# Fitting a nanobody loop to a GIY-YIG nuclease family protein

An exposed protein strand poses a double chemical problem. Its backbone groups need hydrogen-bond partners to replace the water a binder displaces, while the greasy and charged side chains around it need neighbours of suitable shape and polarity. Here that strand, with helices and loops beside it, belongs to a GIY-YIG nuclease family protein from the Terrabacteria group, and the sequence may cover just one domain. The binder is a nanobody of 120 residues.

Target sequence: MDQDLHGLEATNKVDWVALAHGGGYLKVGIAQTLEWDGSDRTLGLLQAKWSTCLAFAAGGELRKLYPDHAALPWKIVLSCQSEPDERTKEFVRRAAETTRQEGGDFIIERQWEAG

Starting nanobody: QVQLQESGGGLVQAGGSLRLSCAASGSSFIIDYMGWYRQAPGKQRELVAHSRRDGSTKYADSVKGRFTISRDNAKNTVYLQMNSLKPEDTAVYYCNAILRARFVDGLIYWGQGTQVTVSS

Co-folded model of the target and the binder:
Amino acid sequence: MDQDLHGLEATNKVDWVALAHGGGYLKVGIAQTLEWDGSDRTLGLLQAKWSTCLAFAAGGELRKLYPDHAALPWKIVLSCQSEPDERTKEFVRRAAETTRQEGGDFIIERQWEAG
Amino acid sequence: QVQLQESGGGLVQAGGSLRLSCAASGSSFIIDYMGWYRQAPGKQRELVAHSRRDGSTKYADSVKGRFTISRDNAKNTVYLQMNSLKPEDTAVYYCNAILRARFVDGLIYWGQGTQVTVSS
Repeated sequence: MDQDLHGLEATNKVDWVALAHGGGYLKVGIAQTLEWDGSDRTLGLLQAKWSTCLAFAAGGELRKLYPDHAALPWKIVLSCQSEPDERTKEFVRRAAETTRQEGGDFIIERQWEAG
Repeated sequence: QVQLQESGGGLVQAGGSLRLSCAASGSSFIIDYMGWYRQAPGKQRELVAHSRRDGSTKYADSVKGRFTISRDNAKNTVYLQMNSLKPEDTAVYYCNAILRARFVDGLIYWGQGTQVTVSS
């Protein structure tokens, strides 16, 4: 993707929103274009970014921006350019449980596998 | 909410030309990023060209010199002039727009696509 999206450093913003291919849900995207280092700093940024995306999606702002699709489910999507480390995968797994309690889901998309 | 409407696709012989149009509605301001992607059966969607409000453009290497993107900012409309068409250009062409909002850096919108078929 050839866009100037922020990323984990911009923890107070959602990077992107799109309708999923096939039209079945809205994606609330987190862009990670750098290599995963498994550090406490990177995980802290991911946690903060995920919290922002969750509040945005569950709190009603998403439906305000996509009113024609307000009845669709939503998912937070960690969009990766490289394979995440195990600490990151474990974080996503646990955060997905919380996200599902709020009515959504949290998944990893690997951009080198996107079709 | 923005809606994108493509037009101009069709069947054309190799060496021929087509002009695609994509009009955006639902925005009262000029959209910065508008562009074209294409997807052939069994392949990933790929960038063809994009244009920004300031006039800057980008092209895929495979279309440079043959395709020209242009825009009419007052109409939030983007055009793709496709010359010297090859069978390899056969694909569904999708219009794309990206907007910014208060809490979101990229609200991404896609058109429904228009088929371009280039016969040999």

All structures and binding effects described here come from computation, and none is a laboratory measurement. Residues are numbered sequentially along each chain, without an antibody numbering scheme.

At the start, the binder's CDR3 loop runs along target residues V14 to V17 and reaches F56, L65 and Y66, while binder framework residues Q1 and Q3 meet target D68. Each variant is compared with the parent sequence, meaning the best design so far. Replacements are always in the binder.

## 1. I98W/F103D

Problem: In CDR3, I98 has no steady target contact, and F103 forms a backbone hydrogen bond with target V14. Is I98W/F103D predicted to be affinity-enhancing, affinity-reducing or affinity-neutral?

Solution: Strongly affinity-reducing, by prediction. No reliable binding arrangement emerges. Tryptophan adds bulk and aspartate puts a charge in place of a greasy ring. Either could disturb the loop, and their effects cannot be separated here.

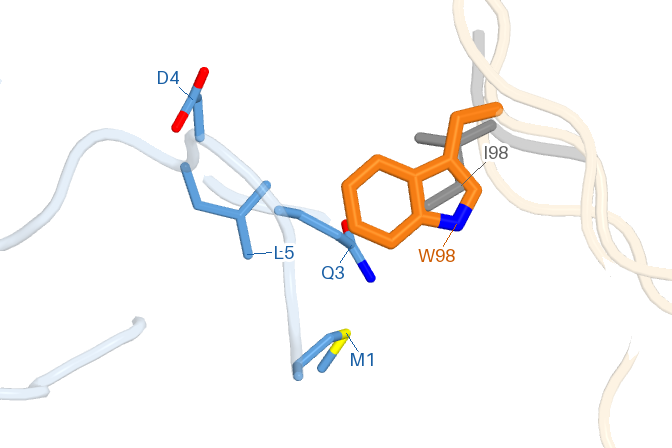
I98W overlaid on the parent's pose near target M1, Q3, D4 and L5, with the old side chain gray, the new one orange and target residues blue. These views use one predicted model apiece and draw its polar contacts as dashes; only those that persist from model to model count as bonds in the text.

## 2. R52Y

Problem: R52, in CDR2, only grazes target D2 and D4. Would R52Y be expected to raise or lower binding relative to the parent sequence?

Solution: Lower it greatly, most likely. The model cannot place this variant with confidence. Arginine's positive charge may complement the two aspartates at a distance, but such faint contacts do not explain so large a loss.

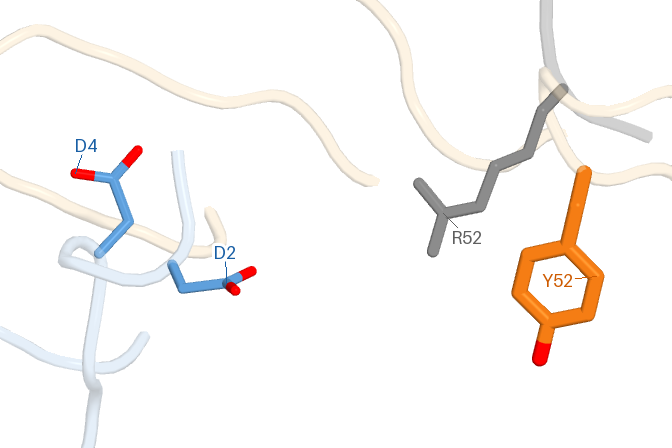
R52Y beside target D2 and D4.

## 3. G106Q

Problem: G106, in CDR3, pairs its backbone with target D15 and V17. What would you expect G106Q to do to binding strength, if anything?

Solution: Probably nothing. Q106 keeps the backbone bonds and lies against target W16, and binder Y109 gains a hydrogen bond to the backbone of target L65. There seems to be room for a side chain, but the added contacts bring no clear benefit and the parent stays.

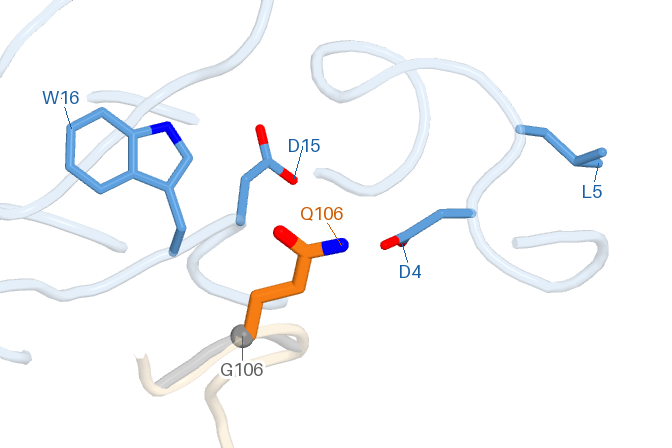
G106Q with target D4, L5, D15 and W16.

## 4. Y109L

Problem: Y109, at the end of CDR3, rests against target Y66. Is the Y109L variant predicted to bind more tightly than the parent sequence?

Solution: No, less tightly in the model. Leucine still touches Y66, and binder F103 gains contact with target E61, but binder Q1 loses target D68 and binder A101 loses target L65. Leucine may be a poorer match for Y66 than a flat aromatic ring, and it has no hydroxyl to offer.

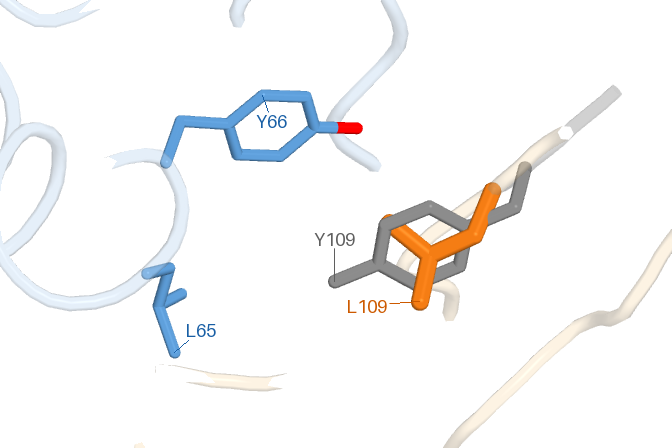
Y109L next to target L65 and Y66.

## 5. Y109R

Problem: Y109R puts a long, charged side chain in place of the same tyrosine against target Y66. Is the predicted result better, worse or a tie?

Solution: Far worse. Arginine touches Y66 and hydrogen-bonds to the backbone of target L65, but the nanobody shifts and its Q1 loses target D68. A new hydrogen bond apparently cannot make up for the shape and rigidity of the ring.

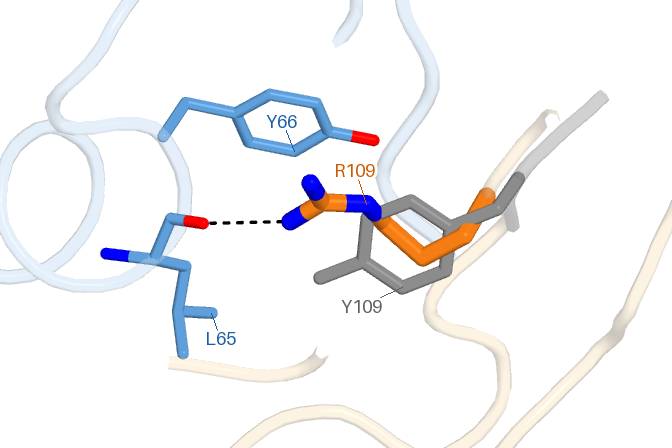
Y109R next to target L65 and Y66.

## 6. F103S

Problem: In the parent, F103's only steady contact is its backbone bond to target V14. How is the F103S variant predicted to fare?

Solution: It fares much worse, with no dependable docking position. Serine could make the same backbone bond, so the contacts do not account for this. A sizeable hydrophobic side chain may help seat the loop against the target.

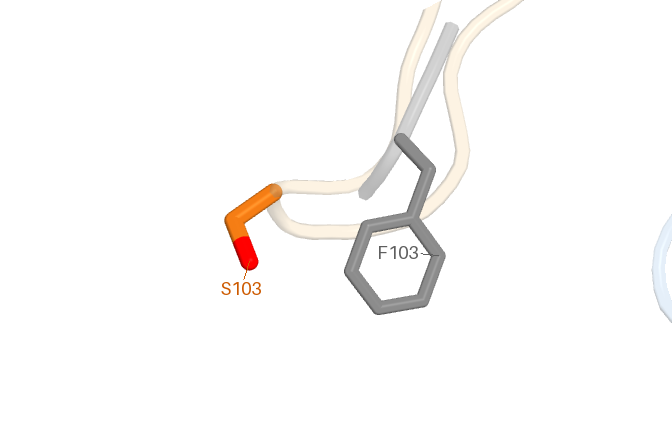
F103S overlaid on the parent's pose, with no target residue near enough to draw.

## 7. I108L

Problem: I108, in CDR3, touches target W16 and A18 and pairs its backbone with V17. Should I108L be classed as affinity-enhancing, affinity-reducing or affinity-neutral?

Solution: It is predicted to be strongly affinity-reducing, and the complex becomes uncertain. The two residues are isomers, but isoleucine branches at the beta carbon, next to the backbone, which favors an extended strand. Moving that branch may spoil both the pairing and the side-chain fit.

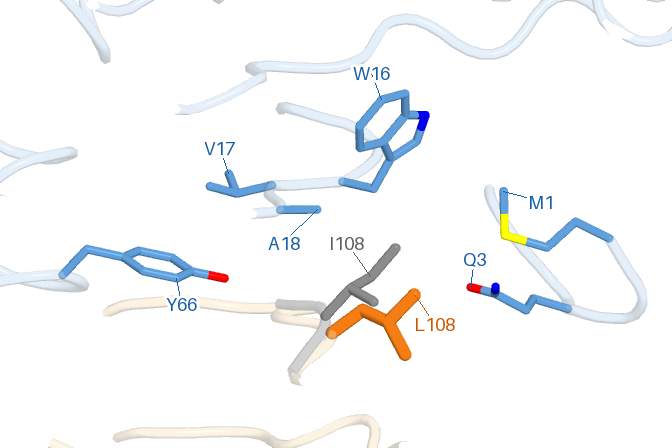
I108L overlaid on the parent's pose among target M1, Q3, W16, V17, A18 and Y66.

## 8. F103D/L107N

Problem: F103 bonds to the backbone of target V14, and L107, also in CDR3, sits against target V17, L65 and Y66. Would F103D/L107N be expected to raise or lower binding?

Solution: Lower it sharply, most likely. No convincing complex is found. Asparagine would be costly to bury among those hydrophobic neighbours, but F103D also removes a greasy side chain, so neither replacement can be blamed alone.

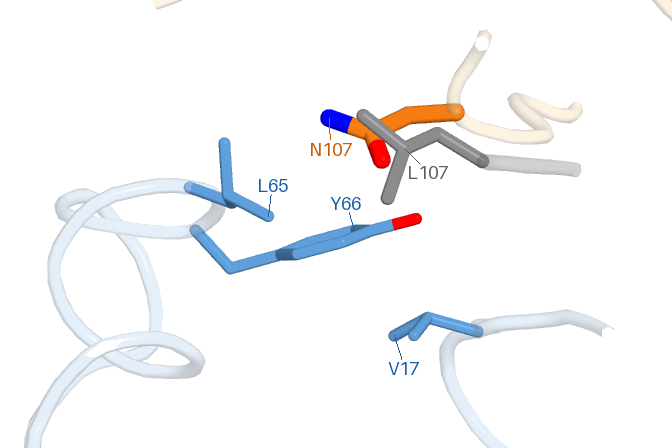
L107N overlaid on the parent's pose beside target V17, L65 and Y66.

## 9. L107V

Problem: L107V shortens the side chain facing target V17, L65 and Y66. What would you expect it to do to binding strength?

Solution: Probably strengthen it. Valine keeps all three neighbours, and binder Y109 gains a hydrogen bond to the L65 backbone, although binder Q1 loses target D68 and binder A101 loses L65. A compact, beta-branched residue may suit the strand and let the loop settle closer. L107V is carried into the parent sequence.

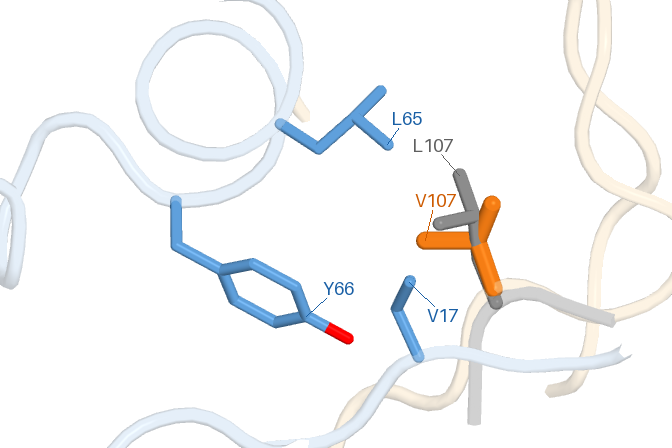
L107V against target V17, L65 and Y66.

## 10. R100K

Problem: R100, in CDR3, makes no lasting contact with the target. Is the R100K variant predicted to bind more tightly than the new parent sequence?

Solution: No, about as tightly in the model. Lysine also stays clear of the target. Binder Q1 regains target D68, while binder I98 loses a contact with target M1. Keeping the charge at an unengaged position plausibly changes little, and the parent stays.

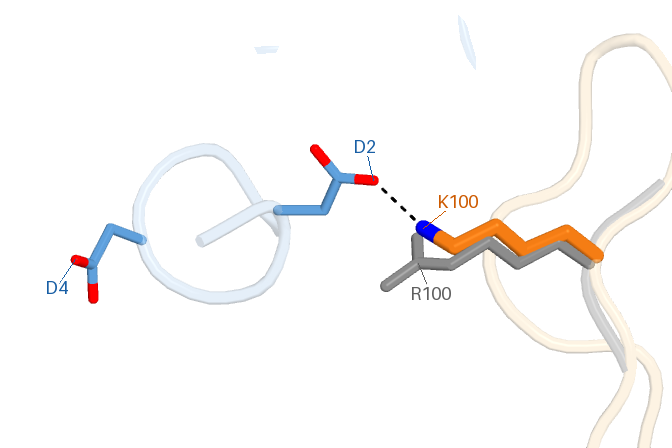
R100K with target D2 and D4.

## 11. V104W

Problem: V104, in CDR3, nestles among target V14, W16, V17 and F56. Is V104W predicted to be better, worse or a tie?

Solution: Far worse, with no trustworthy placement of the nanobody. Valine probably fills this hydrophobic hollow already, so the much larger indole ring would push the loop away from its partner strand.

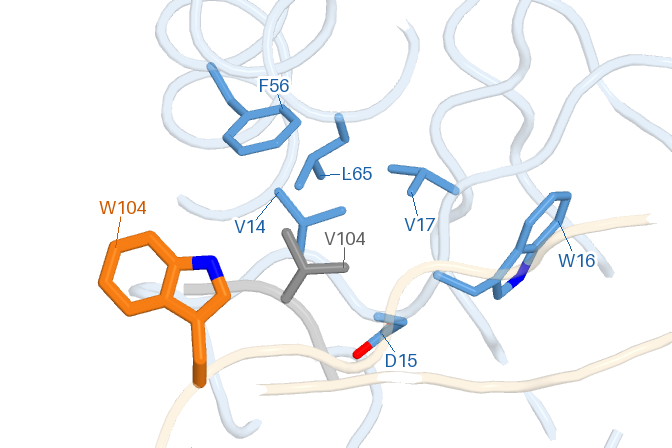
V104W overlaid on the parent's pose among target V14, D15, W16, V17, F56 and L65.

## 12. G106Q

Problem: G106 still pairs with the backbone of target D15 and V17, but its neighbour is now V107. How is the G106Q variant predicted to fare against this parent sequence?

Solution: It fares better. Glutamine again keeps the backbone bonds and lies against target W16, while binder I98 and I108 lose contact with target M1. Replacing flexible glycine may steady the strand as well as cover the tryptophan. The contacts do not show why this helps only with V107 present. G106Q joins L107V in the parent.

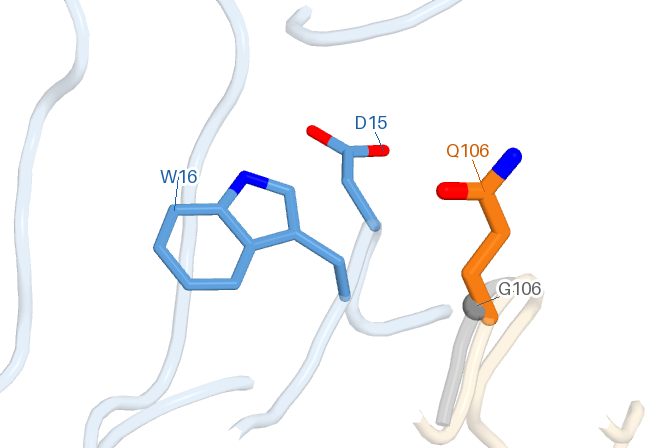
G106Q beside target D15 and W16.

## 13. F103Y/Y109F

Problem: F103 now touches target F56 as well as bonding to V14. Y109 rests on target Y66 and hydrogen-bonds to the L65 backbone. Which predicted category fits F103Y/Y109F: affinity-enhancing, affinity-reducing or affinity-neutral?

Solution: Strongly affinity-reducing, by prediction. The binder shifts. Y103 keeps the backbone bond but leaves F56, and F109 keeps Y66 but lacks the hydroxyl to bond with L65. Each position loses a contact, so either could be responsible.

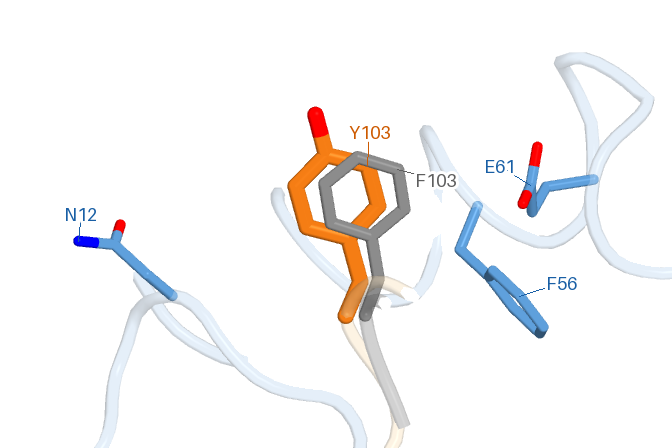
F103Y near target N12, F56 and E61.

## 14. F103M/D105Y

Problem: F103 contacts target V14 and F56. D105, in CDR3, bonds to the V14 backbone, forms a salt bridge with target K13 and lies against the like-charged D15. Would F103M/D105Y be expected to raise or lower binding?

Solution: Lower it a great deal, most likely. The model settles on no clear arrangement. Tyrosine may crowd K13 and D15, or flexible methionine may seat the loop poorly. The pair leaves that open.

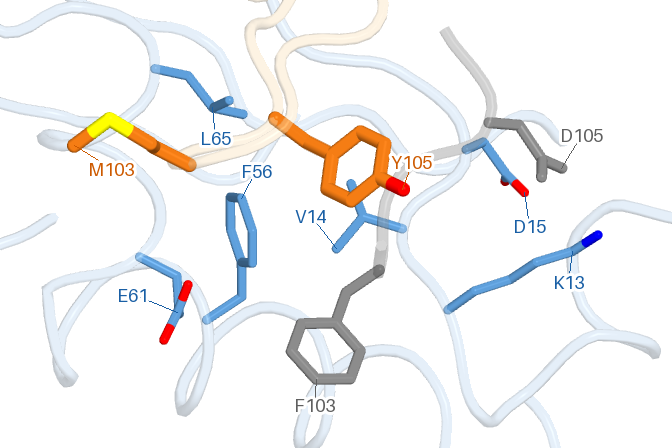
D105Y and F103M overlaid on the parent's pose with target K13, V14, D15, F56, E61 and L65.

## 15. F103L/Q106I

Problem: F103 contacts target V14 and F56, while Q106 pairs with target D15 and V17 and covers W16. What would you expect F103L/Q106I to do to binding strength?

Solution: Probably weaken it severely. No credible complex results. Isoleucine's early branch might fit badly beside W16, where glutamine is slender, but this variant cannot separate that from the loss of the ring at 103.

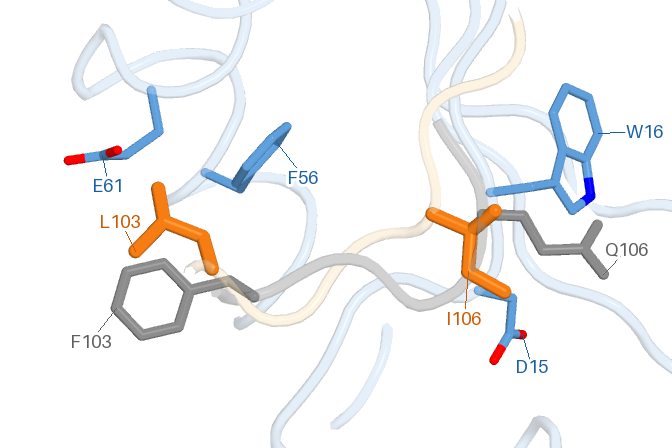
Q106I and F103L overlaid on the parent's pose with target D15, W16, F56 and E61.

## 16. Y109Q

Problem: Y109 lies on target Y66 and bonds to the L65 backbone. Is the Y109Q variant predicted to bind more tightly than the parent sequence?

Solution: No, less tightly in the model. Glutamine only brushes L65 and Y66. Together with the leucine and arginine variants, this suggests that tyrosine succeeds by combining a broad ring with a well-placed hydroxyl.

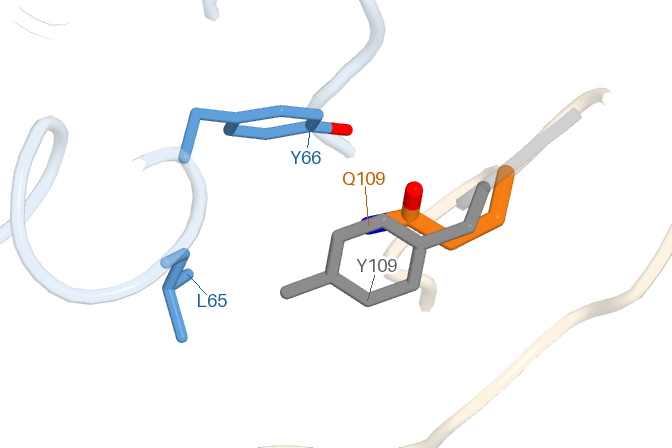
Y109Q next to target L65 and Y66.

## 17. D105N

Problem: D105 bonds to the backbone of target V14 and sits between attraction to K13 and repulsion from D15. Is D105N predicted to be better, worse or a tie?

Solution: A tie. Asparagine keeps the V14 bond and the D15 contact, and hydrogen-bonds to K13 and the backbone of target L5. Losing the salt bridge may roughly cancel the relief from repulsion. The parent keeps D105.

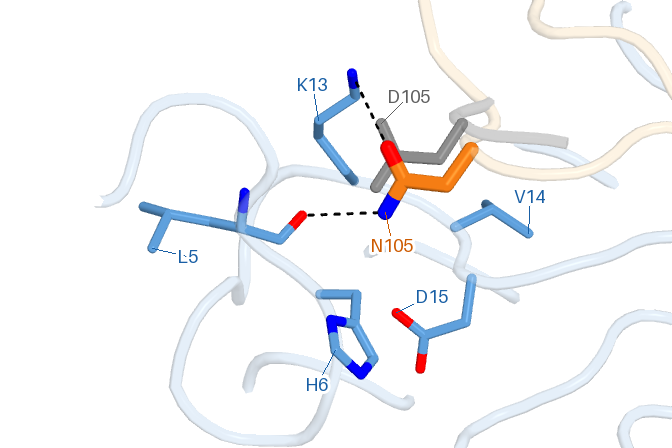
D105N among target L5, H6, K13, V14 and D15.

## 18. F29S/D105N

Problem: F29, in CDR1, has no steady target contact, while D105 engages target K13, V14 and D15. How is the F29S/D105N variant predicted to fare?

Solution: It fares better. S29 stays off the target, and N105 keeps the V14 backbone bond and D15 contact without engaging K13. Since D105N alone tied, F29S appears to contribute, by itself or in combination, though the contacts do not reveal how. Both replacements enter the parent.

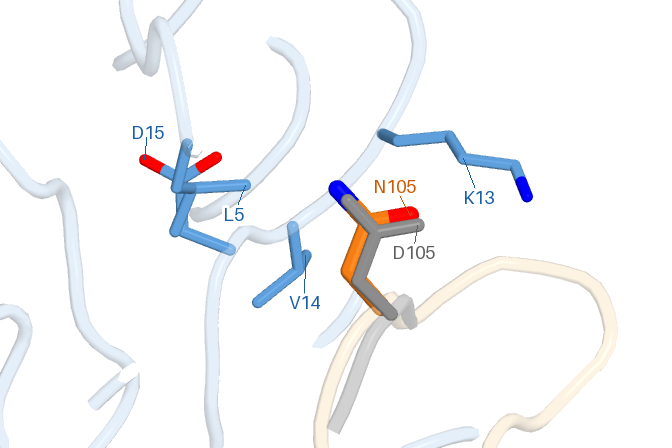
D105N with target L5, K13, V14 and D15.

## 19. F103L

Problem: F103 bonds to the backbone of target V14 and now touches both F56 and E61. Is F103L predicted to be affinity-enhancing, affinity-reducing or affinity-neutral?

Solution: Affinity-neutral, by prediction, so F103 stays. Leucine keeps all these contacts, suggesting that hydrophobic bulk matters more here than aromaticity. It also casts suspicion on Q106I in variant 15, although that had a different parent.

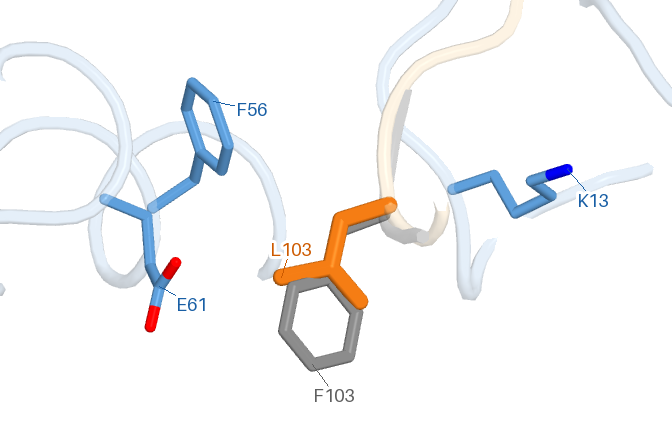
F103L near target K13, F56 and E61.

## The resulting design

The best design overall is variant 18, carrying F29S/D105N/G106Q/L107V. It is predicted to bind far better than the starting nanobody, and its interface is modelled with confidence.

Final sequence: QVQLQESGGGLVQAGGSLRLSCAASGSSSIIDYMGWYRQAPGKQRELVAHSRRDGSTKYADSVKGRFTISRDNAKNTVYLQMNSLKPEDTAVYYCNAILRARFVNQVIYWGQGTQVTVSS

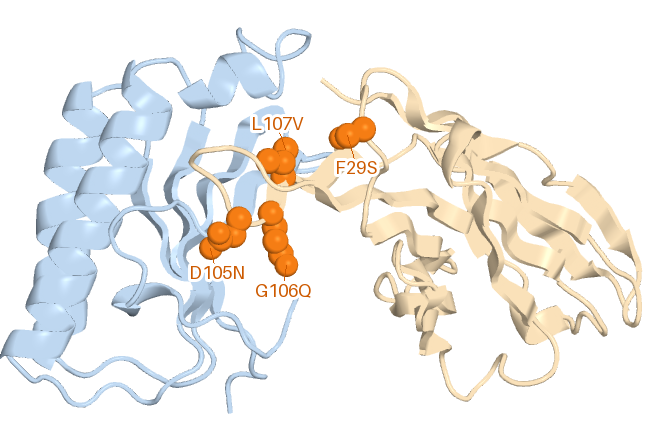
The whole final complex, with the target pale blue, the binder pale orange and the side chains that differ from the start as orange spheres.

## What this target wants

The predictions favor a CDR3 whose residues 103 to 109 carry the interface, pairing backbone to backbone with target V14, D15 and V17. Binder Q1 and Q3 add hydrogen bonds to target D68.

Along that loop, they favor phenylalanine or leucine at 103 against target F56, a small valine in the hollow at 104, and asparagine or aspartate at 105 beside target D15. Glutamine at 106 covers target W16 and helps once valine at 107 faces target V17, L65 and Y66. Isoleucine at 108 lies on target A18, and tyrosine at 109 serves both Y66 and the L65 backbone. Away from the interface, serine at 29 is favored in company with N105.

The predictions argue against a small polar residue at 103, tryptophan-sized bulk at 104, leucine at 108, giving up the tyrosine at 109, and trading R52 for tyrosine. Even conservative replacements deserve checking here, and a neutral one can be worth retrying after a neighbour changes.